Substitutions in a minibinder against a bacterial DUF6129 domain-containing protein

The target is a bacterial DUF6129 domain-containing protein, with this sequence: MTDMAISLEQVENLTGMLVALPSGENPVPAVRAGFPELSVSRCSADDMRDEAPFRCVGDYDVFLVDTSSHCWRIIDEPAVATGVILAARS

The starting design is a 94-residue minibinder: NDDEEVVDDYEGEETKKAEKAFKRLKKLIKKLVLKYKKKYGIKSKLAKAILRKFMDKVAEKYVKKEAKKLNMSQKITDQYIFRLKILVKRVVNQ

Structure prediction before any mutation:
Amino acid sequence: MTDMAISLEQVENLTGMLVALPSGENPVPAVRAGFPELSVSRCSADDMRDEAPFRCVGDYDVFLVDTSSHCWRIIDEPAVATGVILAARS
Amino acid sequence: NDDEEVVDDYEGEETKKAEKAFKRLKKLIKKLVLKYKKKYGIKSKLAKAILRKFMDKVAEKYVKKEAKKLNMSQKITDQYIFRLKILVKRVVNQ
């Protein structure tokens, strides 16, 4: 088993980046630069308000996603996550 | 070729165009779901599941149509389909 998507440590690093970003700045470029193999998407938290996030950090609800097919799935295990959704709270 | 370039190329202006189109699609899809719920008296869990499956396909069709107009990558298209399906799920179950 050599192909883990992300670890809990990487999730902590990603969330740390979100806390450090200036308010209003688009986090996507920074997260993509730090995690180039991860599919990174941004949306309004309102779009995701009925879904349980993996983490809530600063201005963002963070969702882990399996993007290995065209039918994306929200998941709760970093080891199978190939993407993240950063849902911005206003 | 196109998939690789689109991810980096769409961060600015293309993302804004896509989000604007998506905002219009959210309103349209919400209206359609509510229309069919009222027209067919959708109340049971089974009827909601059927409507959801139907509206998921409708949402996918509309996103693909916009993606063609905006020359969106497959990855960006998949993201918008996913987000719109979340809206379908929410409105069907309201």

All structures here are computed, so every effect on binding is a prediction and not a measurement.

Round 1. What happens when the starting design, our first parent sequence, takes p.Asp78Ser, p.Phe82Asn and p.Lys89Arg together in helix 4? Asp78 hydrogen-bonds to target His70 and touches Trp72, Phe82 rests against target Trp72, Ile74 and Ile85, and Lys89 forms a salt bridge with target Glu51.

Result: Predicted binding is far weaker, and the variant cannot be placed confidently on the target. Putting a small polar side chain against a hydrophobic patch is a plausible cause, though the substitutions cannot be judged separately.

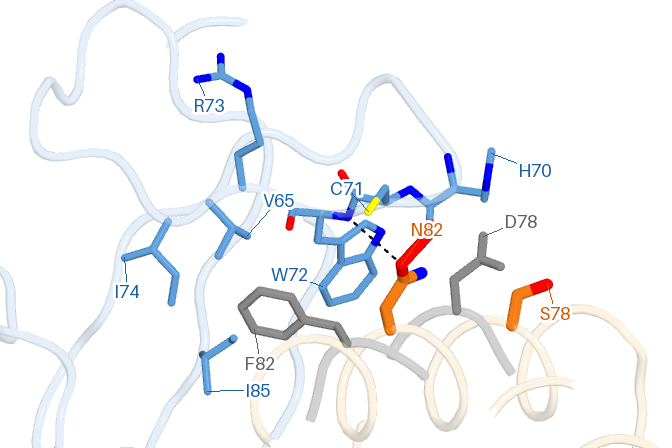
Binder substitutions p.Phe82Asn and p.Asp78Ser, with old side chains gray, new ones orange, and target residues including His70, Trp72, Ile74 and Ile85 blue. The close-ups each come from a single predicted structure, whose polar contacts are dashed; the discussion ignores those that don't recur across predictions.

Round 2. How does helix 4 respond to p.Lys75Asn, p.Asp78Ser and p.Lys89Asn? Lys75 only grazes target Ser39 and Trp72, while Asp78 bonds to target His70 and Lys89 pairs with target Glu51.

Result: The combination is expected to hurt. No reliable pose emerges, but asparagine cannot form a salt bridge, and serine may be too short to reach His70.

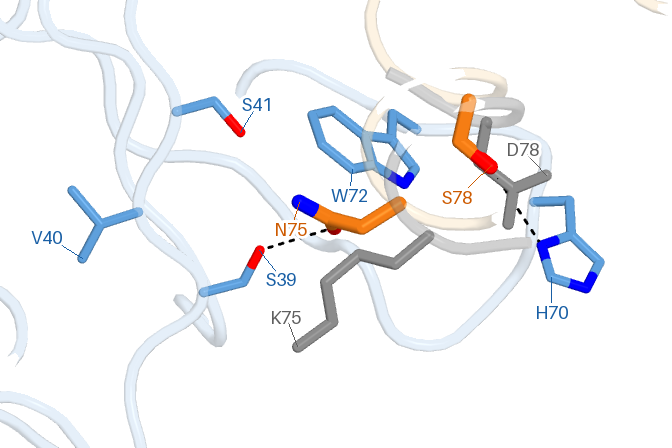
Substitutions p.Asp78Ser and p.Lys75Asn near target Ser39, His70 and Trp72.

Round 3. Binder Glu11 lies in a loop, in faint contact with target Asn26. Does shortening it through p.Glu11Asp matter?

Result: The substitution is predicted to be neutral and is not kept. Asp11 has no lasting target contact, suggesting that the original one contributes little.

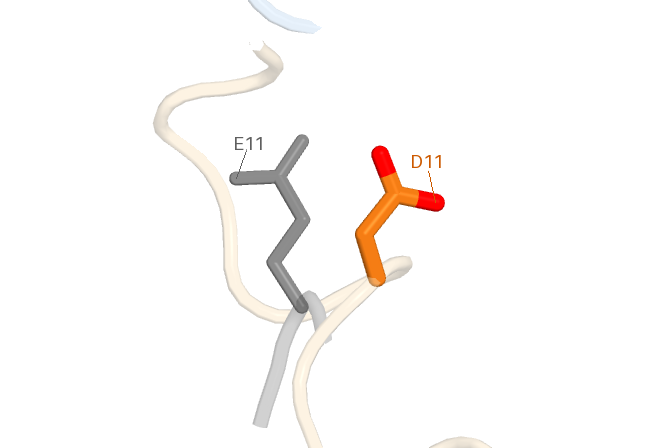
Substitution p.Glu11Asp, with the old binder overlaid on the new pose and no target residue close enough to draw.

Round 4. What about p.Asp78Leu, p.Phe82Trp and p.Arg90Met, all in helix 4? Asp78 bonds to target His70, Phe82 covers the hydrophobic patch, and Arg90 hydrogen-bonds to the target backbone at Asp46 and Asp47 while lying against Arg49 and Asp50.

Result: Predicted affinity falls sharply, leaving the binding geometry uncertain. Leucine and methionine cannot reproduce those hydrogen bonds, and tryptophan may be too bulky for the space phenylalanine occupies.

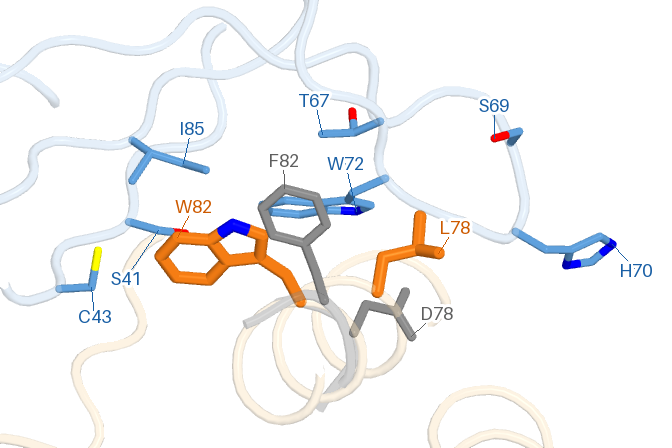
Substitutions p.Phe82Trp and p.Asp78Leu near target His70, Trp72 and Ile85.

Round 5. In binder helix 2, Phe22 brushes target Asp47 and Lys26 forms a salt bridge with it. What follows from p.Phe22Val and p.Lys26Leu, along with p.Lys89Arg opposite target Glu51?

Result: This set is predicted to be strongly deleterious, and it yields no dependable complex. Arginine preserves a positive charge whereas leucine removes one, so losing the bridge to Asp47 is a reasonable suspect, though the other substitutions may contribute.

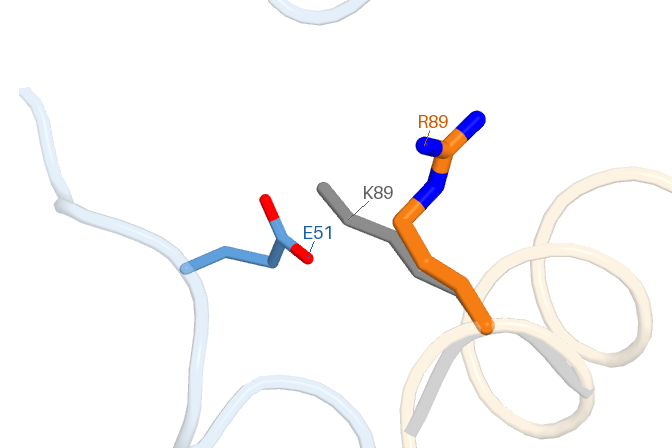
Substitution p.Lys89Arg beside target Glu51, with the variant overlaid on the parent's pose.

Round 6. Gln79, in binder helix 4, hydrogen-bonds to target Ser41 and leans on Trp72. What does p.Gln79Ser do?

Result: Predicted binding is essentially unchanged, and the parent sequence stays. Ser79 still touches Trp72 but loses Ser41, which suggests that glutamine's hydrogen bond brings little net benefit.

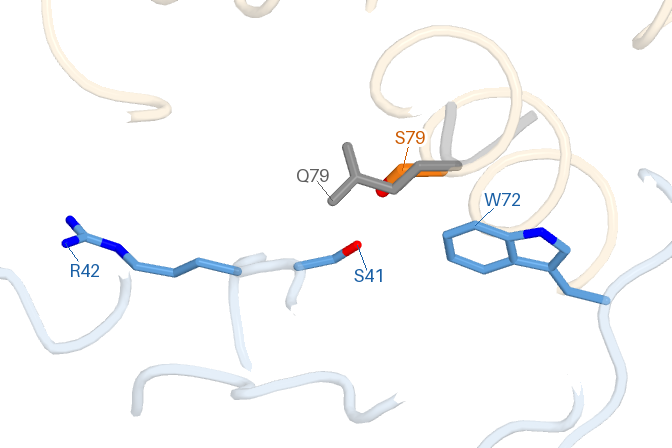
Substitution p.Gln79Ser with target Ser41, Arg42 and Trp72.

Round 7. How do p.Glu19Asp, p.Lys75Leu and p.Phe82Val fare together? Glu19, in helix 2, has no regular target partner, Lys75 skims target Ser39 and Trp72, and Phe82 meets target Trp72, Ile74 and Ile85.

Result: They are expected to hurt badly. Without a trustworthy pose we can only infer why: valine is hydrophobic, but probably too small to cover the surface beneath the phenylalanine ring.

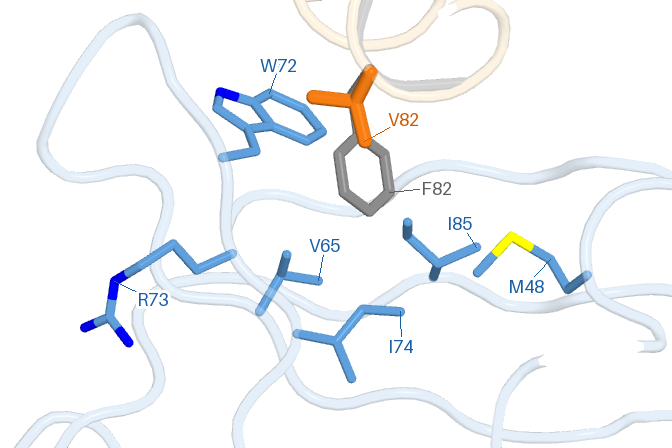
Substitution p.Phe82Val overlaid on the parent's pose, near target Met48, Trp72, Ile74 and Ile85.

Round 8. Suppose p.Glu11Arg reverses the charge of the binder loop residue that grazes target Asn26. What would you expect?

Result: The reversal is predicted to be harmless, but offers no gain and is dropped. Arg11 finds no stable partner on the target, so charge here seems unimportant in this parent.

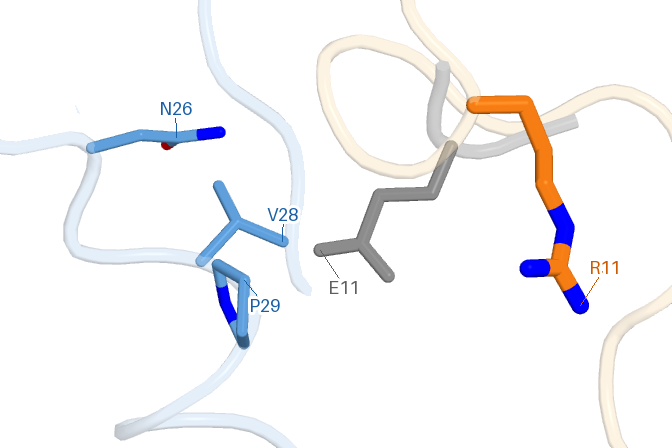
Substitution p.Glu11Arg with target Asn26, Val28 and Pro29.

Round 9. Binder Gln79 contacts target Ser41 and Trp72 through a flexible amide side chain. What if p.Gln79His puts an imidazole ring there?

Result: Predicted affinity rises greatly, and this variant becomes the parent sequence. His79 keeps the hydrogen bond to Ser41 and the contacts with Ser41 and Trp72, while binder Lys75 now settles against Trp72. The partners of position 79 are unchanged and do not explain so large a gain, but a flat, rigid ring may fit them more snugly.

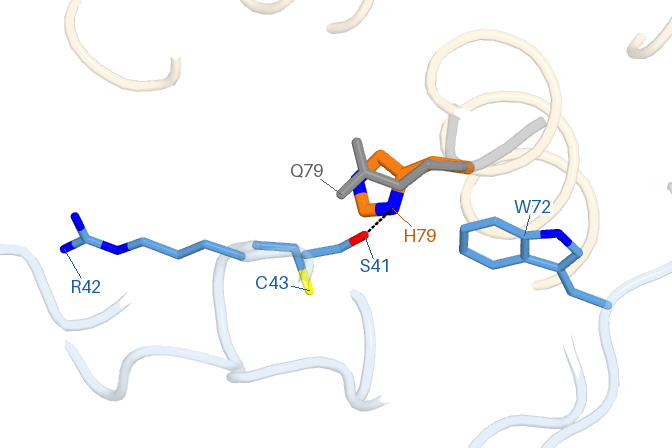
Substitution p.Gln79His with target Ser41, Arg42, Cys43 and Trp72.

Round 10. With His79 in place, what is the effect of p.Lys26Asn, at the helix 2 residue that forms a salt bridge with target Asp47?

Result: Predicted binding is weaker. Asn26 makes no consistent target contact, and binder Lys75 loses its packing against target Trp72. A short, neutral side chain apparently cannot replace the reach and charge of lysine.

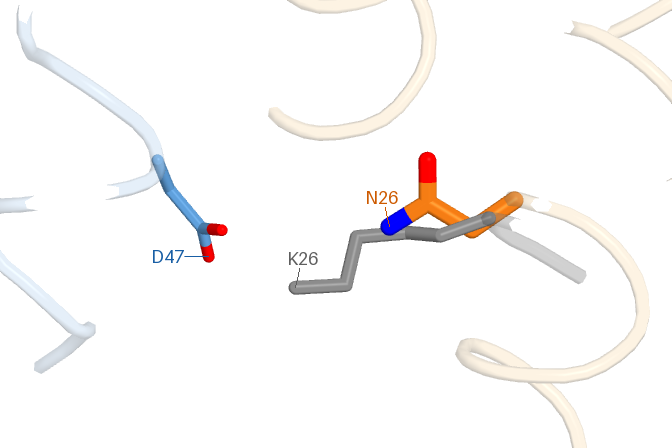
Substitution p.Lys26Asn with target Asp47.

Round 11. Along binder helix 4, Gln74 touches target His70, and Ile86 touches target Met48 and Glu51. Arg90 lies against target Arg49, bonds to the Asp47 backbone and now has a salt bridge with Asp50. Where do p.Gln74His, p.Ile86Val and p.Arg90Thr lead?

Result: Together they are predicted to be very harmful. The binder shifts, His74 disengages, Val86 retains only Met48, and Thr90 makes just a hydrogen bond to Asp50. Binder Lys75 also comes away from target Trp72. Thinner contact at both ends of this stretch probably explains the loss.

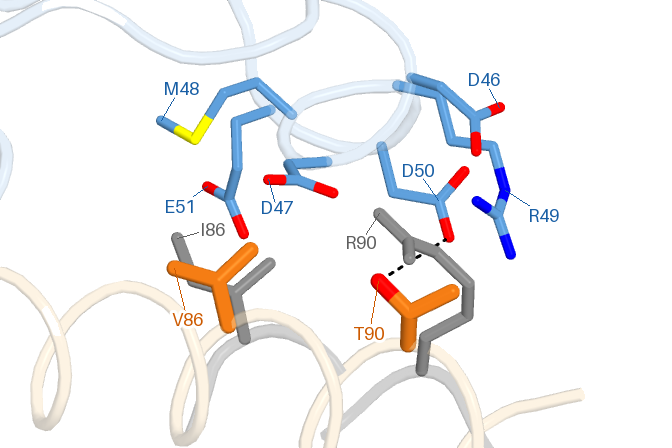
Substitutions p.Arg90Thr and p.Ile86Val beside target residues Asp46 through Glu51.

Round 12. In the present parent sequence, loop residue Glu11 hydrogen-bonds to target Asn26. How does p.Glu11Asp fare in this setting?

Result: Predicted affinity holds about level, and the parent sequence stays. Asp11 gives up the bond, which again suggests that contact with Asn26 is dispensable.

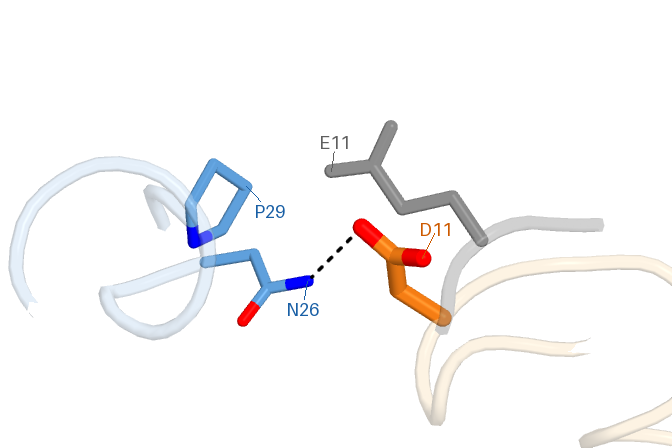
Substitution p.Glu11Asp with target Asn26 and Pro29.

Round 13. What if p.Glu11Asp comes with p.His79Phe and p.Arg90Tyr? Glu11 bonds to target Asn26, His79 bonds to target Ser41 beside Trp72, and Arg90 engages target Asp47 and Asp50 while sitting near the like charge of Arg49.

Result: The combination is predicted to be beneficial, and all three substitutions enter the parent sequence. In a shifted pose, Asp11 has no persistent contact, Phe79 spreads across target Ser41, Arg42, Cys43, Trp72 and Ile85, and Tyr90 lies against Arg49 and Asp50. Binder Arg83 adds packing against target Asp47, and binder Lys75 bonds to the backbone of target Val40, although it approaches the target's positive Arg32. Broader packing at 79 and less repulsion at 90 may outweigh the lost polar bonds, but their shares cannot be separated.

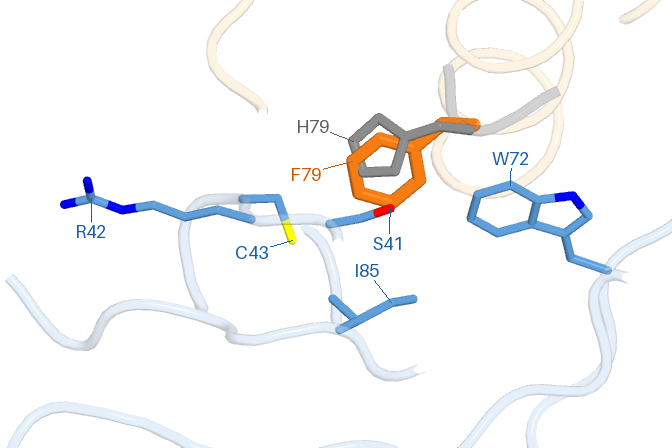
Substitution p.His79Phe with target Ser41, Arg42, Cys43, Trp72 and Ile85.

Round 14. What comes of p.Asp78Leu, p.Ile86Trp and p.Leu87Trp in helix 4? Asp78 bonds to target His70, Ile86 meets target Met48, Arg49 and Glu51, and Leu87 only just reaches target Arg49.

Result: Predicted binding is much weaker, with no convincing placement of the binder. Neighboring tryptophans may crowd the target around Met48 and Arg49, and leucine cannot supply the bond to His70.

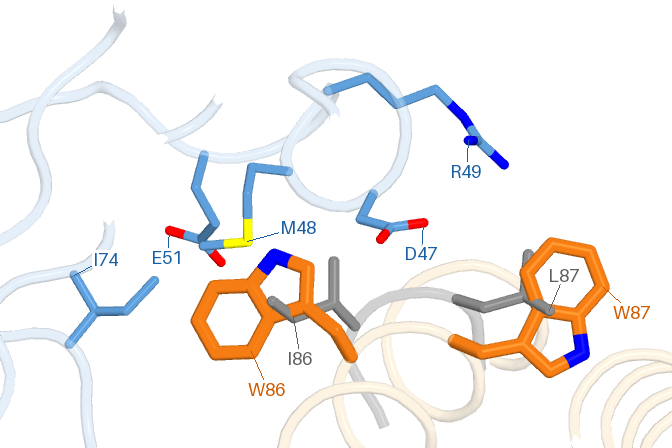
Substitutions p.Ile86Trp and p.Leu87Trp near target Met48, Arg49 and Glu51.

Round 15. Binder Phe79 spans the target strand from Ser41 to Cys43, along with Trp72 and Ile85. How does another hydrophobic side chain compare, through p.Phe79Ile?

Result: Predicted affinity falls steeply, and the new contacts cannot be read with confidence. Isoleucine branches close to the backbone and lacks a flat face, so shape seems to matter here as well as hydrophobicity.

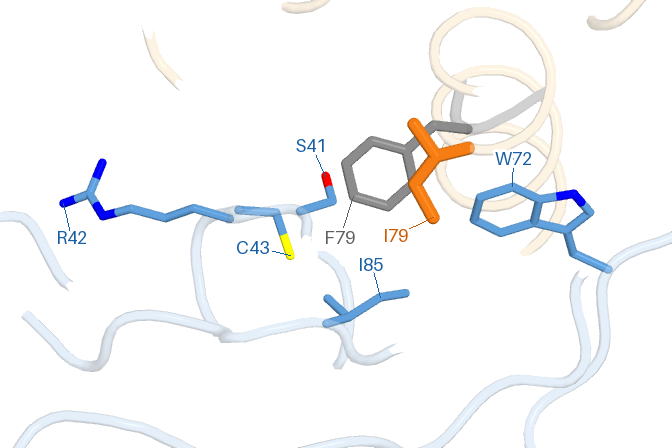
Substitution p.Phe79Ile with target Ser41, Cys43, Trp72 and Ile85.

Round 16. And p.Phe79Leu, which offers that same target surface a side chain branching one carbon farther out?

Result: This is expected to hurt, though less than isoleucine. Leu79 keeps target Ser41 and Trp72 but loses Arg42, Cys43 and Ile85. Packing also disappears between binder Arg83 and target Asp47, and between binder Ile86 and target Arg49. Leucine probably fits the site without filling it as the ring does.

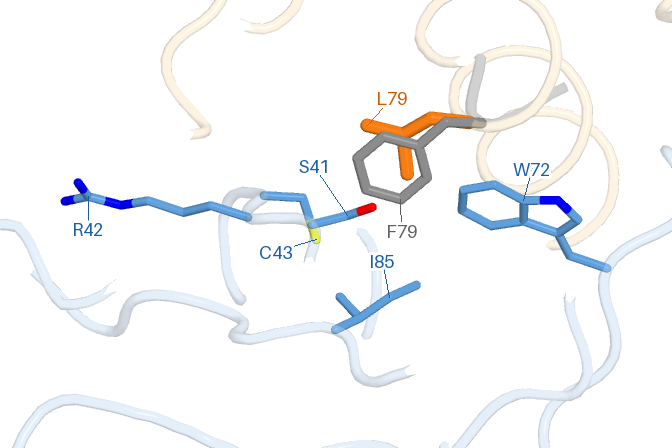
Substitution p.Phe79Leu with target Ser41, Cys43, Trp72 and Ile85.

Round 17. Binder Asp78 hydrogen-bonds to target His70 and sits against both His70 and Trp72. What does p.Asp78Arg do on its own?

Result: It is predicted to be deleterious. Arg78 still touches both rings but lacks the hydrogen bond, and binder Gln74 and Arg83 lose their packing against target His70 and Asp47, respectively. A short, acidic acceptor seems to suit His70 better than a long, positive side chain.

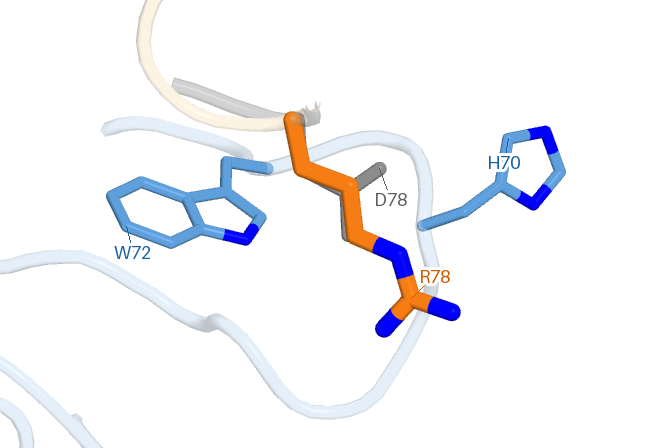
Substitution p.Asp78Arg with target His70 and Trp72.

Round 18. Glu19, in binder helix 2, makes no sustained contact with the target. What do you expect from p.Glu19Val?

Result: Predicted binding is stronger, and the substitution is kept. Val19 has no regular target partner either, so contacts do not explain the gain. An effect on the binder's own fold or overall charge is possible.

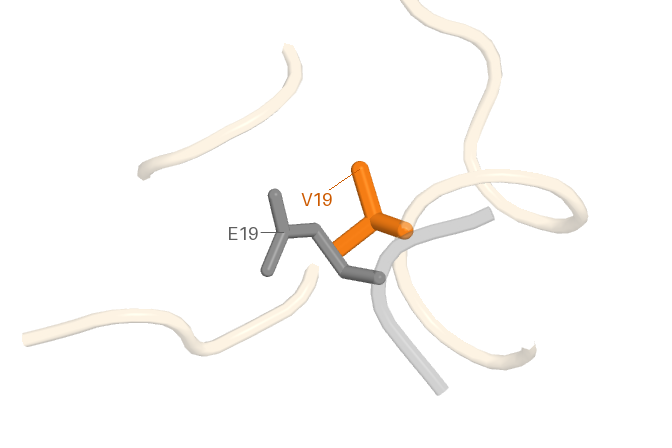
Substitution p.Glu19Val, with no target residue close enough to draw.

The best design overall comes from round 18 and differs from the start by p.Glu11Asp, p.Glu19Val, p.Gln79Phe and p.Arg90Tyr. Its predicted binding is far stronger than that of the starting design, and its interface is modeled with confidence.

Its sequence is: NDDEEVVDDYDGEETKKAVKAFKRLKKLIKKLVLKYKKKYGIKSKLAKAILRKFMDKVAEKYVKKEAKKLNMSQKITDFYIFRLKILVKYVVNQ

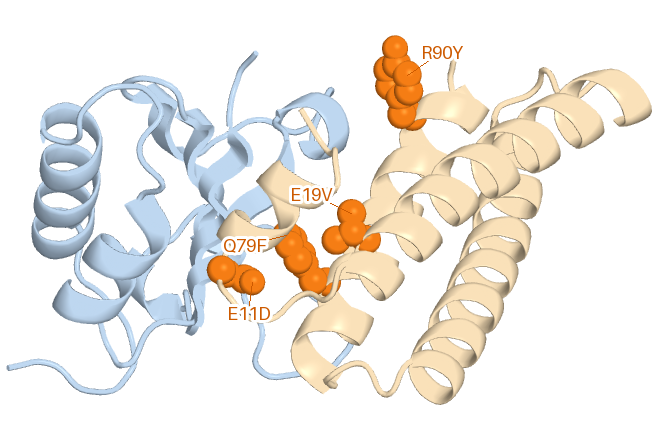
The whole final complex, with the target pale blue, the binder pale orange and side chains that differ from the start as orange spheres.

So what does this target want from a binder? The predictions favor a helix that lays flat rings on the surface around target Trp72 and Ile85. At binder position 79, histidine outperforms glutamine, and phenylalanine outperforms leucine and especially isoleucine. Binder Phe82 and Ile86 extend the hydrophobic contact to target Met48, although their replacements appear only alongside other substitutions.

Around this core, the predictions favor matched polar partners: binder Asp78 for target His70, binder Lys26 and Arg83 for target Asp47, and binder Lys89 for target Glu51. Of these, only Asp78 and Lys26 have support from single substitutions. Neutral Tyr90 on the binder appears to suit target Arg49, and binder Val19 is expected to help indirectly. In the final model, binder Glu13 and the Asp11 backbone engage target Arg32, though the side chain at 11 makes little difference when changed alone.

The predictions argue against aliphatic side chains at binder position 79, removing the charge at 26 and reversing it at 78. They also disfavor the combinations that shrink Phe82 or Ile86, or that put tryptophan at 82, 86 or 87.